# Mutating a nanobody against dynactin subunit 6

The starting design is a 121-residue nanobody modelled on a mostly loop surface of dynactin subunit 6.

Target, possibly a single domain: MFSDRGSQIEGGVETVNGGSGLGESRVGKDVETVNGDITVGIGSQVNGGVHVRKPNFSVSLTASRKPRVIIGPNAVVNGPLQFEREVVMYVHRSARIGPVTGAEPSPFDTETAPAD

Starting nanobody: QVQLVESGGGSVQAGGSLRLSCAASGVISSINSMGWFRQAPGKQREFVAAINLGSGYTYYADSVKGRFTITRDNAKNTMYLQMDSLKPEDTAVYYCNAVVQTEDEPYKNYWGQGTQVTVSS

Here is the predicted structure of the unmutated complex.
Amino acid sequence: MFSDRGSQIEGGVETVNGGSGLGESRVGKDVETVNGDITVGIGSQVNGGVHVRKPNFSVSLTASRKPRVIIGPNAVVNGPLQFEREVVMYVHRSARIGPVTGAEPSPFDTETAPAD
Amino acid sequence: QVQLVESGGGSVQAGGSLRLSCAASGVISSINSMGWFRQAPGKQREFVAAINLGSGYTYYADSVKGRFTITRDNAKNTMYLQMDSLKPEDTAVYYCNAVVQTEDEPYKNYWGQGTQVTVSS
């Protein structure tokens, strides 16, 4: 899922293997994935939460890298961030987020999040 | 710094109700959200409910939707969790949580001491 500057999404964003990238966008509900990366990019607002759900057996048993969850500069996640599988999480120092379960956020202050 | 004090836990039969309270003190102006987590014996601490103090939106775990209600009394800096239609599966220590974000700390959790809720069949 890729969202341009100024977009409004009244519902949620849900993927299985595809990534989600938001820039200066508003999402009315949750942003969710199983295996994709999530970037709540510069100035974006998620009114719901951010969720990475545990895959069922049929989704993937192949070795894949951990999803990257990035909360970018001035981004806001109003609801909880819940991770049912291991992720790599970065939160920009200017972002505001709700309670995080299942990951330890790593702060960053650069324009883009650190590489793994 | 923020201090959180829970109260209202206890024992109740299945189908009963309890109301938990969490009083916040200290530097409360930097609290972004408040909420409740719970931990049953042998399990990980899990999210129950939260209220975002800026937007006023409330959030609930699927297992408690329709049965639990989170509210806040701004004048008393106190958050409440009304727990109705309690089930034995709700038995746990319930922890009040506050998320603080400041210029120097982009994400900081504060926790209360916990209050025991026991639901018997």
């Amino acid at each position: 899922m890729f969202s341009d500057r100024g977009s409004q999404i009244e519902g949620g964003v849900e993927t299985v293997n595809g990534g989600s990238g938001l820039g200066e966008s508003r999402v009315g509900k949750d942003v969710e994935t199983v295996n994709g990366d999530i970037t709540v990019g510069i100035g974006s607002q998620v009114n719901g939460g951010v969720h990475v759900r545990k895959p069922n057996f049929s989704v993937s048993l192949t070795a894949s890298r951990k999803p990257r969850v990035i909360i970018g500069p001035n981004a806001v996640v109003n609801g909880p961030l819940q991770f049912e599988r291991e992720v790599v999480m970065y939160v920009h120092r200017s972002a505001r987020i709700g309670p995080v379960t299942g990951a330890e956020p790593s702060p960053f202050d650069t324009e883009t999040a650190p590489a793994d | 710094q923020v201090q959180l004090v829970e109260s209202g836990g206890g024992s109740v039969q299945a189908g009963g109700s309890l109301r938990l309270s969490c009083a916040a003190s200290g530097v409360i102006s930097s609290i972004n959200s408040m909420g409740w987590f719970r931990q049953a014996p042998g399990k990980q601490r899990e999210f129950v409910a939260a209220i975002n103090l800026g937007s006023g939106y409330t959030y609930y775990a699927d297992s408690v939707k329709g049965r639990f209600t989170i509210t806040r009394d701004n004048a008393k800096n106190t958050m409440y969790l009304q727990m109705d239609s309690l089930k034995p599966e709700d038995t746990a220590v319930y922890y009040c949580n506050a998320v603080v974000q400041t210029e120097d700390e982009p994400y900081k959790n504060y926790w209360g001491q916990g209050t025991q809720v026991t639901v018997s069949s």

Numbering runs sequentially along each chain, with no antibody scheme. Every structure and outcome here comes from computation, and none has been measured.

Among the nanobody's binding loops, CDR2 sets Asn52, Tyr57 and Tyr59 against target residues 47–48 and 78–80. Asn32 in CDR1 and Gln101 and Tyr107 in CDR3 hydrogen-bond to the target's backbone between Ala95 and Val100. Framework residues Phe37 and Phe47 rest on target Pro99 and Pro80, respectively.

Each candidate is made from, and compared with, the reference: the best design so far, initially this one.

## Asn32→Glu and Gln101→Thr

What do Asn32→Glu and Gln101→Thr do to affinity for the target?

Prediction: They lower it sharply. In the reference, both binder amides hydrogen-bond to the backbone of target Ile97, and Gln101 also bonds to Ala95. The candidate has no reliable pose. Glutamate's side chain cannot donate a hydrogen bond and threonine has less reach, so either could be responsible.

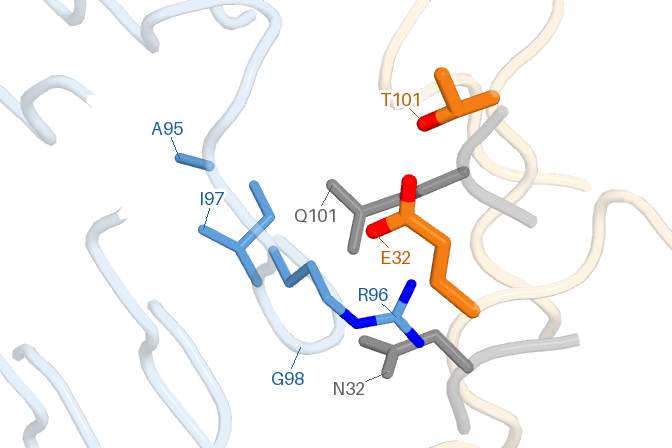
Asn32→Glu and Gln101→Thr by target Ala95 to Gly98, with old side chains gray, new ones orange and target residues blue. In every panel, a dashed line is a polar contact in that particular model; the text counts only contacts that most of the models share.

## Tyr59→Leu

Is Tyr59→Leu an upgrade?

Prediction: No, a downgrade. The binder's tyrosine hydrogen-bonds to the backbone of target Asn47 and lies against Gly48 and Asn78 to Pro80. With leucine, the binder's placement is uncertain. A purely hydrocarbon side chain cannot make that bond, which may explain the loss.

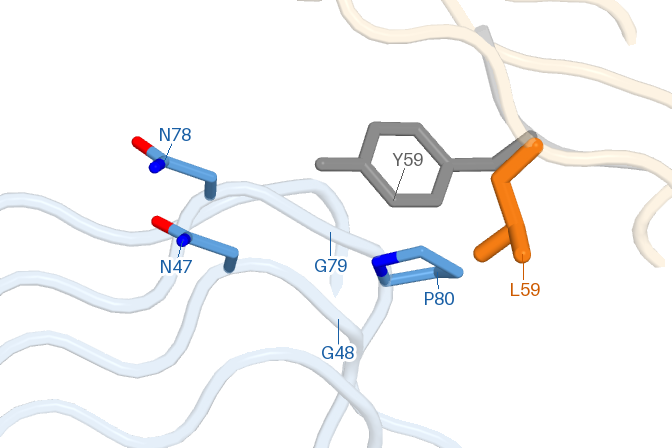
Tyr59→Leu, laid onto the reference pose, near target Asn47, Gly48 and Pro80.

## Tyr59→Ile and Tyr107→Phe

Would Tyr59→Ile with Tyr107→Phe hurt how this binder sticks to the target?

Prediction: Yes, it should hurt. Ile59 touches only target Gly48 and Gly79, without the Asn47 bond. Phe107 meets target Val91 and Ile97 but gives up tyrosine's backbone bond to Val100. Other contacts rearrange, and binder Asn32 lets go of target Ile97. Both mutations remove a hydroxyl, and their effects cannot be separated.

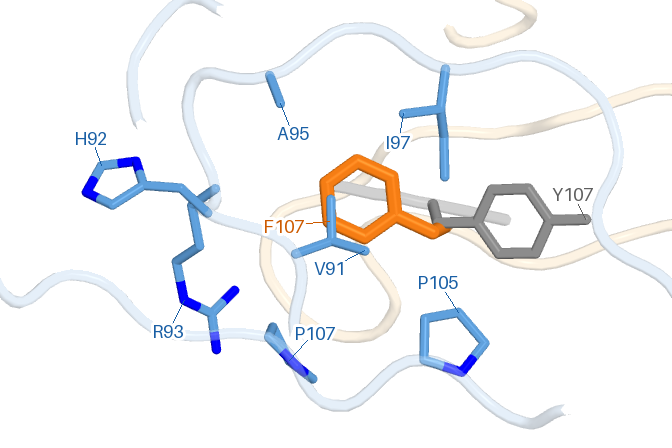
Tyr107→Phe among target Val91, Ile97 and Pro105.

## Asn52→His

Is Asn52→His expected to be affinity-enhancing or affinity-reducing?

Prediction: Neither. Asparagine bonds to the backbone of target Asn78, whereas histidine simply leans on that residue. Binder Ser55 picks up a hydrogen bond to Asn78 and Phe47 reaches target Pro99, perhaps compensating. The reference keeps Asn52.

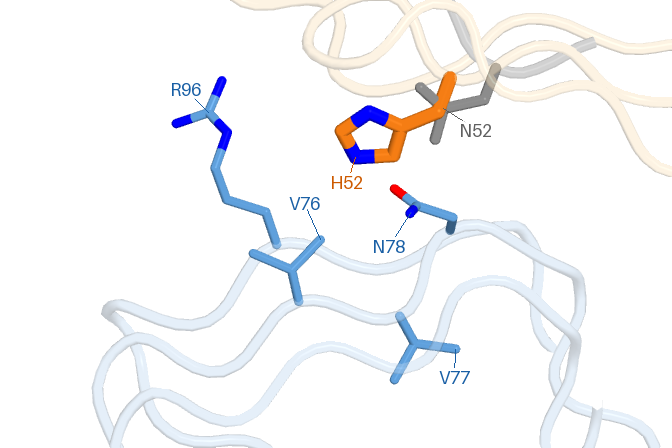
Asn52→His beside target Val76, Val77 and Asn78.

## Tyr57→Gln and Pro106→Leu

Gain, loss or no change from Tyr57→Gln with Pro106→Leu?

Prediction: Loss. In the reference, Tyr57 covers target Asn47, and Pro106 in CDR3 sits against target Arg93 and Pro107. No dependable pose emerges for the candidate. Losing the aromatic face or loosening the loop could matter, but neither is tested alone.

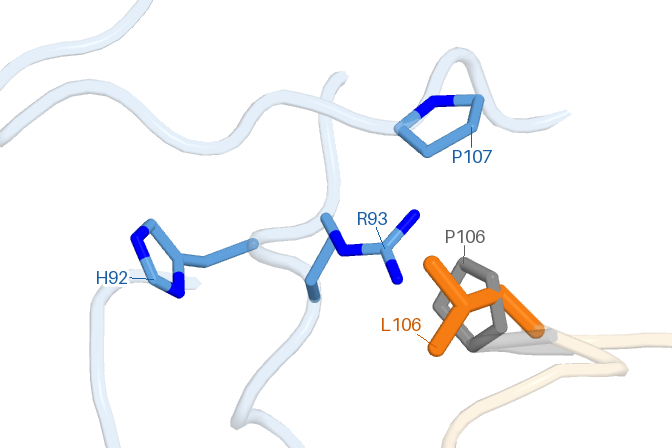
Pro106→Leu near target His92, Arg93 and Pro107.

## Tyr59→Arg

What does Tyr59→Arg do to affinity?

Prediction: It lowers it greatly. Tyrosine's fit against target Asn47, Gly48 and Pro80 gives way to an unresolved binding mode. Arginine can donate hydrogen bonds, but is probably too long or too highly charged for this patch, even with target Asp30 nearby.

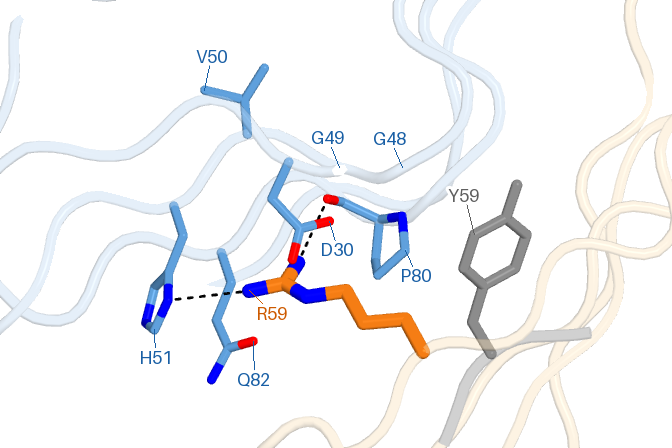
Tyr59→Arg near target Asp30, Gly48, His51 and Pro80.

## Asn52→Asp and Gln101→Ser

Is Asn52→Asp with Gln101→Ser an upgrade?

Prediction: No, a major downgrade. The original amides bond to the target's backbone at Asn78, Ala95 and Ile97, and the candidate cannot be placed confidently. Aspartate may put a charge where a donor sat, while serine may be too short to span glutamine's gap.

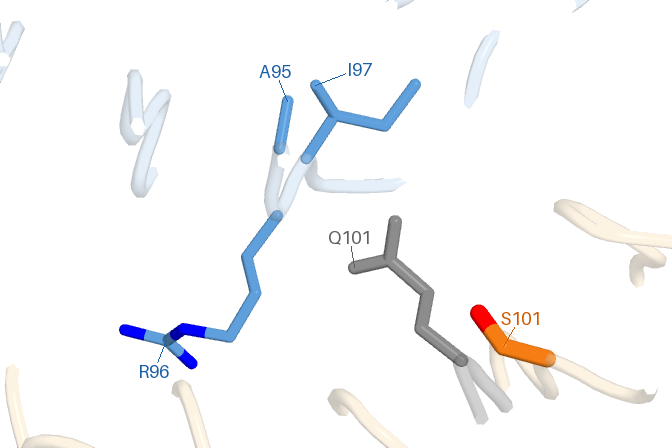
Gln101→Ser beside target Ala95, Arg96 and Ile97.

## Tyr57→Leu and Tyr59→Leu

Would Tyr57→Leu with Tyr59→Leu hurt binding?

Prediction: Yes, badly. Both CDR2 tyrosines contact target Asn47, and without them no convincing pose appears. The drop exceeds that of Tyr59→Leu alone, suggesting that Tyr57 also contributes something leucine cannot replace.

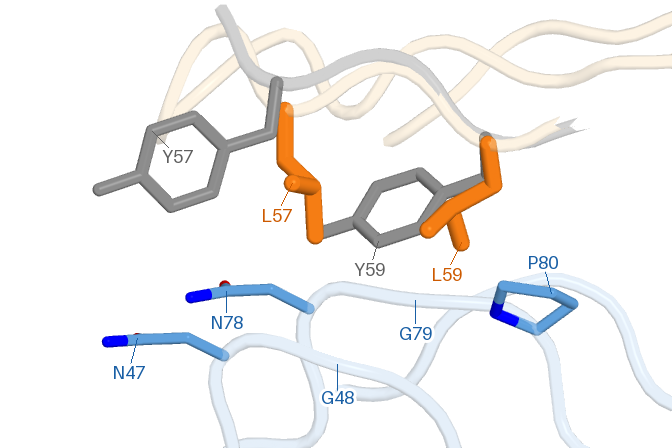
Tyr57→Leu and Tyr59→Leu, laid onto the reference pose, by target Asn47, Asn78 and Pro80.

## Ser33→Thr

Is Ser33→Thr expected to enhance or reduce affinity?

Prediction: Reduce it. Ser33 in CDR1 only grazes target Gly98 and Pro99, yet an added methyl leaves the pose in doubt. Such faint contacts explain little, although branching next to the binder's backbone could be awkward here.

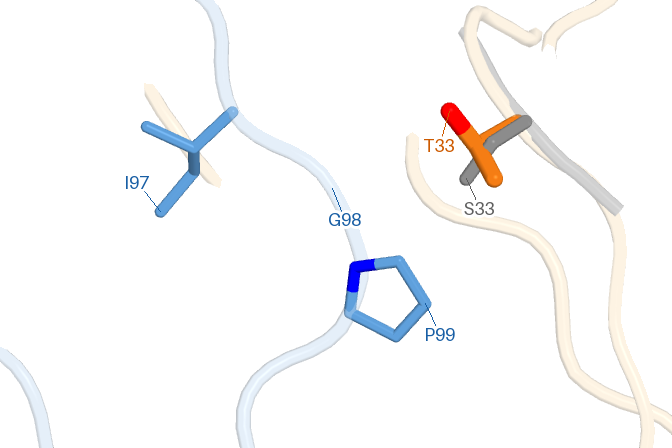
Ser33→Thr facing target Ile97, Gly98 and Pro99.

## Asn52→Thr and Tyr107→Gly

Gain, loss or no change from Asn52→Thr with Tyr107→Gly?

Prediction: Loss. Glycine removes a ring that lies against target Ile97, Val100 and Pro105, while threonine replaces the amide bonded to target Asn78. The resulting pose is unreliable. The missing ring is a plausible cause, though the pairing leaves that open.

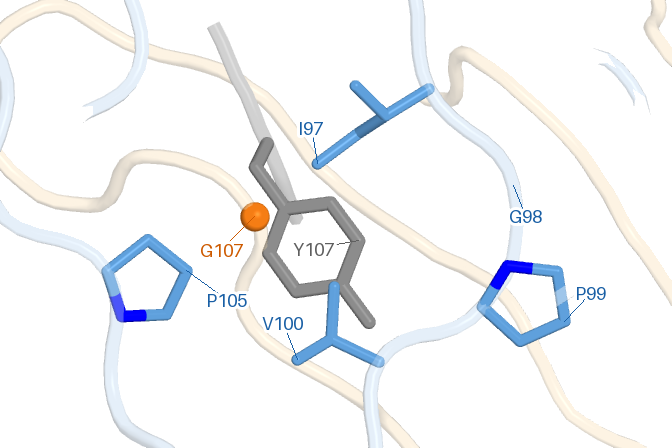
Tyr107→Gly near target Ile97, Val100 and Pro105.

## Ser33→Ala, Asn52→Ser, Gln101→Tyr and Asn109→Gln

What do Ser33→Ala, Asn52→Ser, Gln101→Tyr and Asn109→Gln do to affinity?

Prediction: They raise it. Tyr101 rests on target Ala95 and Arg96 while keeping a backbone bond to Ile97. In CDR3, Asn109 has no steady contact, but the longer Gln109 reaches target Pro99 and bonds to the backbone of Val100. Ala33 and Ser52 touch the target only lightly, and binder Ser55 gains a bond to target Asn78. Better coverage of the target's 95–100 stretch may be the reason, though no single mutation can take credit. All four enter the reference.

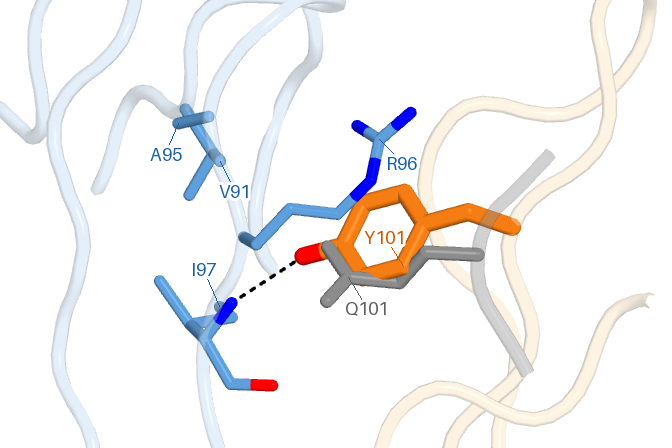
Gln101→Tyr beside target Ala95, Arg96 and Ile97.

## Ala33→Asn, Ser52→Asn, Tyr101→Lys and Glu105→Tyr

Is combining Ala33→Asn, Ser52→Asn, Tyr101→Lys and Glu105→Tyr an upgrade?

Prediction: No, a downgrade. Lys101 bonds to the backbone of target Arg93 instead of Ile97, placing a positive charge near Arg96. Asn52 remains in slight contact with target Asn78, and binder Ser55 loses its bond there. Asn33 gains contact with target Pro99, and Tyr105 in CDR3 with Pro107, apparently too little to compensate.

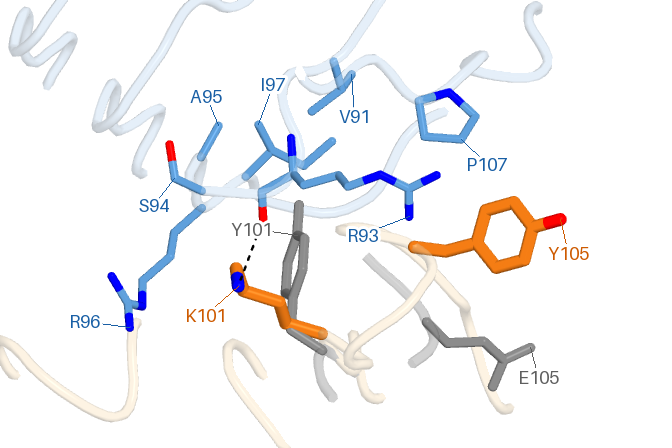
Tyr101→Lys and Glu105→Tyr near target Arg93, Arg96 and Pro107.

## Tyr59→Asn

Would Tyr59→Asn hurt how the binder sticks?

Prediction: No, it should actually help. In the current reference, Tyr59 has shifted to hydrogen-bond with target Asp30 and His51. Asparagine recovers the backbone bond to target Asn47 and still contacts Gly48, Gly79 and Pro80, while binder Ser52 settles against target Asn78. Given the leucine and arginine results, a neutral hydrogen-bond donor seems to matter more than a ring. Asn59 joins the reference.

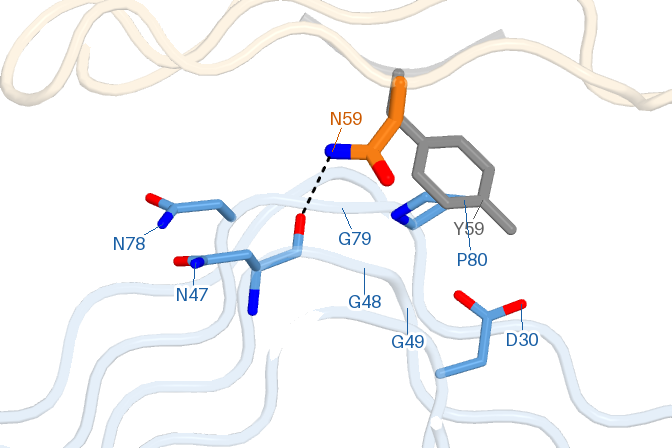
Tyr59→Asn among target Asp30, Asn47, Gly48 and Pro80.

## Ala33→Asn

Is Ala33→Asn expected to be affinity-enhancing or affinity-reducing?

Prediction: Neither. Alanine just brushes target Gly98; asparagine presses against it and bonds to the backbone of Asn78. Binder Asn97 in CDR3 meanwhile loses touch with target Pro99, so the changes may cancel. Ala33 stays.

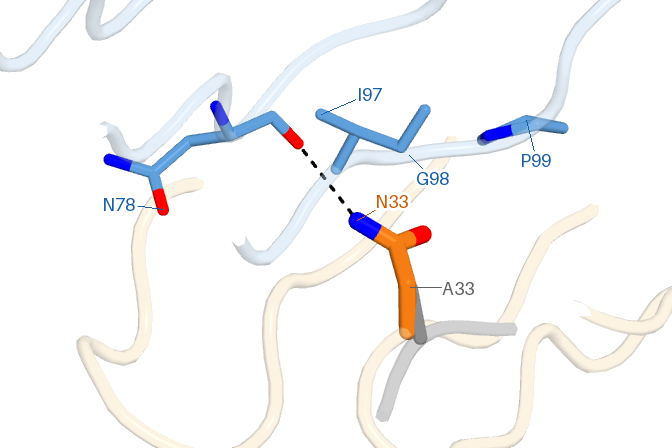
Ala33→Asn near target Asn78, Gly98 and Pro99.

## Ile28→Thr and Pro106→Glu

Gain, loss or no change from Ile28→Thr with Pro106→Glu?

Prediction: Gain. Position 28 in CDR1 makes no steady target contact with either side chain. Glu106 gives up proline's packing on target Arg93 and Pro107, only skimming Arg93. However, binder Glu105 now lies against that arginine, and the backbone of binder Asp104 bonds to it. A more flexible, more acidic loop may suit this positive residue, though Thr28 could also contribute. Both mutations are carried forward.

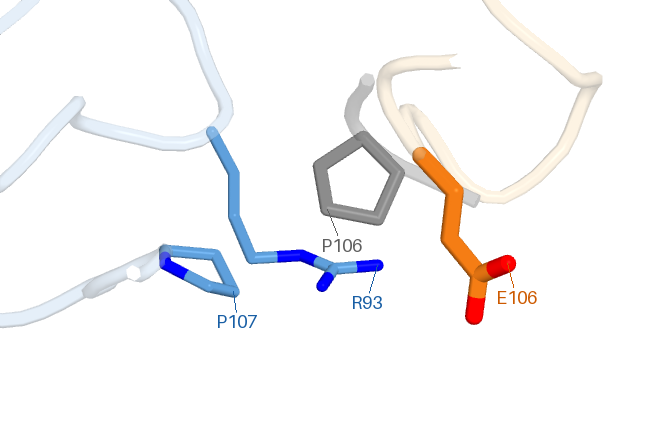
Pro106→Glu beside target Arg93 and Pro107.

## Asn59→Asp

What does Asn59→Asp do to affinity?

Prediction: It lowers it. Aspartate has asparagine's shape, but loses the backbone bond to target Asn47 and brings a negative charge close to target Asp30. Repulsion and the missing donor are likely causes. Binder Tyr57 also loses its bond to target Asn47, and Glu105 its contact with Arg93.

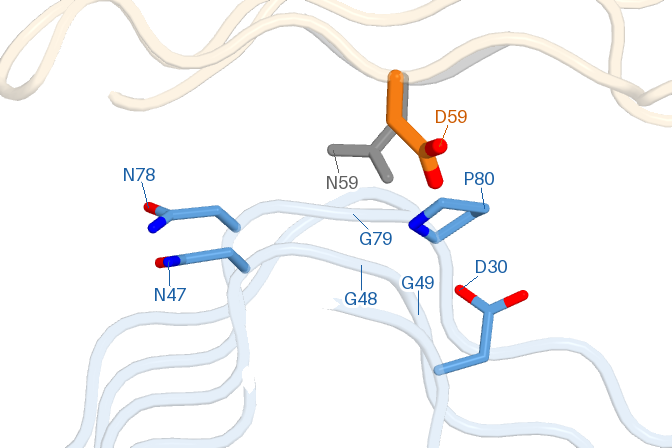
Asn59→Asp near target Asp30, Asn47 and Gly48.

## Ser52→Thr, Ser55→Ala, Tyr57→Arg and Val99→Ser

Is combining Ser52→Thr, Ser55→Ala, Tyr57→Arg and Val99→Ser an upgrade?

Prediction: No, a downgrade. Thr52 and Ala55 lose both serines' hydrogen bonds to target Asn78, and Arg57 touches Asn78 but abandons Asn47. In CDR3, Ser99 only skirts target Gly98 and Pro99, where valine sits snugly. Binder Asn59 also slips off target Gly48 and Pro80. The cost is probably spread over several changes.

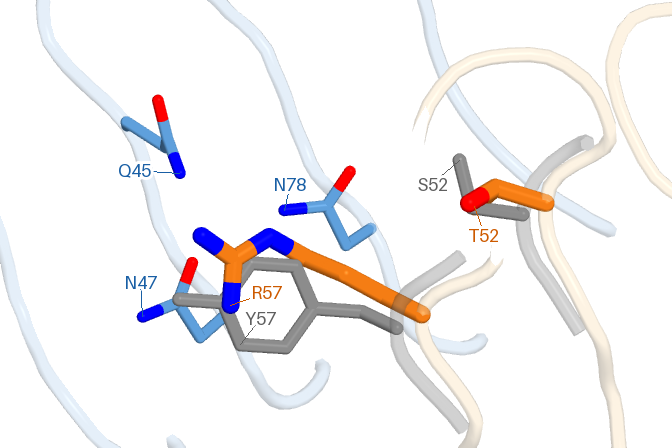
Tyr57→Arg and Ser52→Thr near target Gln45, Asn47 and Asn78.

## Asn32→Asp, Tyr57→Trp, Tyr101→Ser and Glu105→Lys

Would Asn32→Asp, Tyr57→Trp, Tyr101→Ser and Glu105→Lys hurt binding?

Prediction: Yes, severely. In the reference, Asn32 and Tyr101 bond to the target's backbone at Ile97, Tyr57 bonds to target Asn47, and Glu105 meets target Arg93. The candidate finds no trustworthy pose. Lost hydrogen bonds, tryptophan's bulk or lysine's charge beside Arg93 could each contribute.

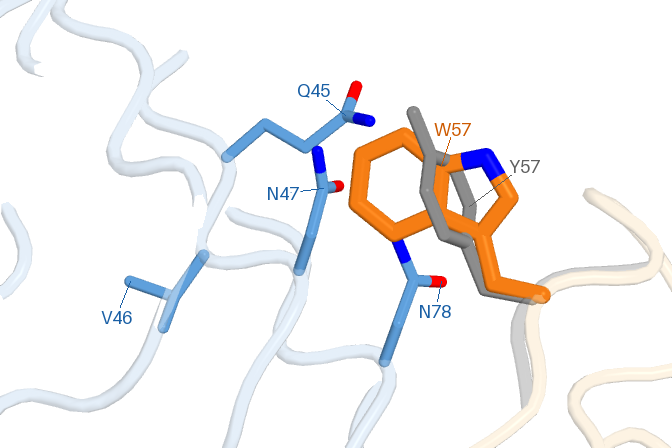
Tyr57→Trp, laid onto the reference pose, near target Gln45, Asn47 and Asn78.

## The best design and what the target favors

The best design carries Ile28→Thr, Ser33→Ala, Asn52→Ser, Tyr59→Asn, Gln101→Tyr, Pro106→Glu and Asn109→Gln. It is predicted to bind far better than the starting nanobody, with a confidently modelled interface.

Final nanobody: QVQLVESGGGSVQAGGSLRLSCAASGVTSSINAMGWFRQAPGKQREFVAAISLGSGYTNYADSVKGRFTITRDNAKNTMYLQMDSLKPEDTAVYYCNAVVYTEDEEYKQYWGQGTQVTVSS

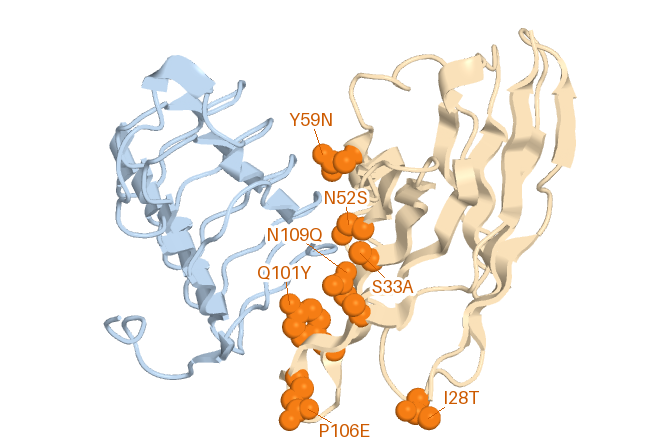
The whole final complex, with the target pale blue, the binder pale orange and side chains that differ from the start as orange spheres.

The predictions favor neutral, polar side chains that hydrogen-bond to the target's loop backbone. Binder Asn32, Tyr101, Tyr107 and Gln109 do this along target Ala95 to Val100, while Phe37 and Val99 supply nonpolar packing on target Pro99. Around target Asn47 and Asn78, the favored CDR2 has serines at 52 and 55, tyrosine at 57 and a compact amide at 59, with framework Phe47 covering target Pro80. An acidic stretch at binder positions 104–106 appears to suit target Arg93.

The clearest things to avoid, from single mutations, are leucine, arginine or aspartate at binder position 59 and threonine at 33. Evidence from combined mutations is less certain, but argues against an acid at 32, a short or positive side chain at 101, and replacing Tyr57 or Tyr107.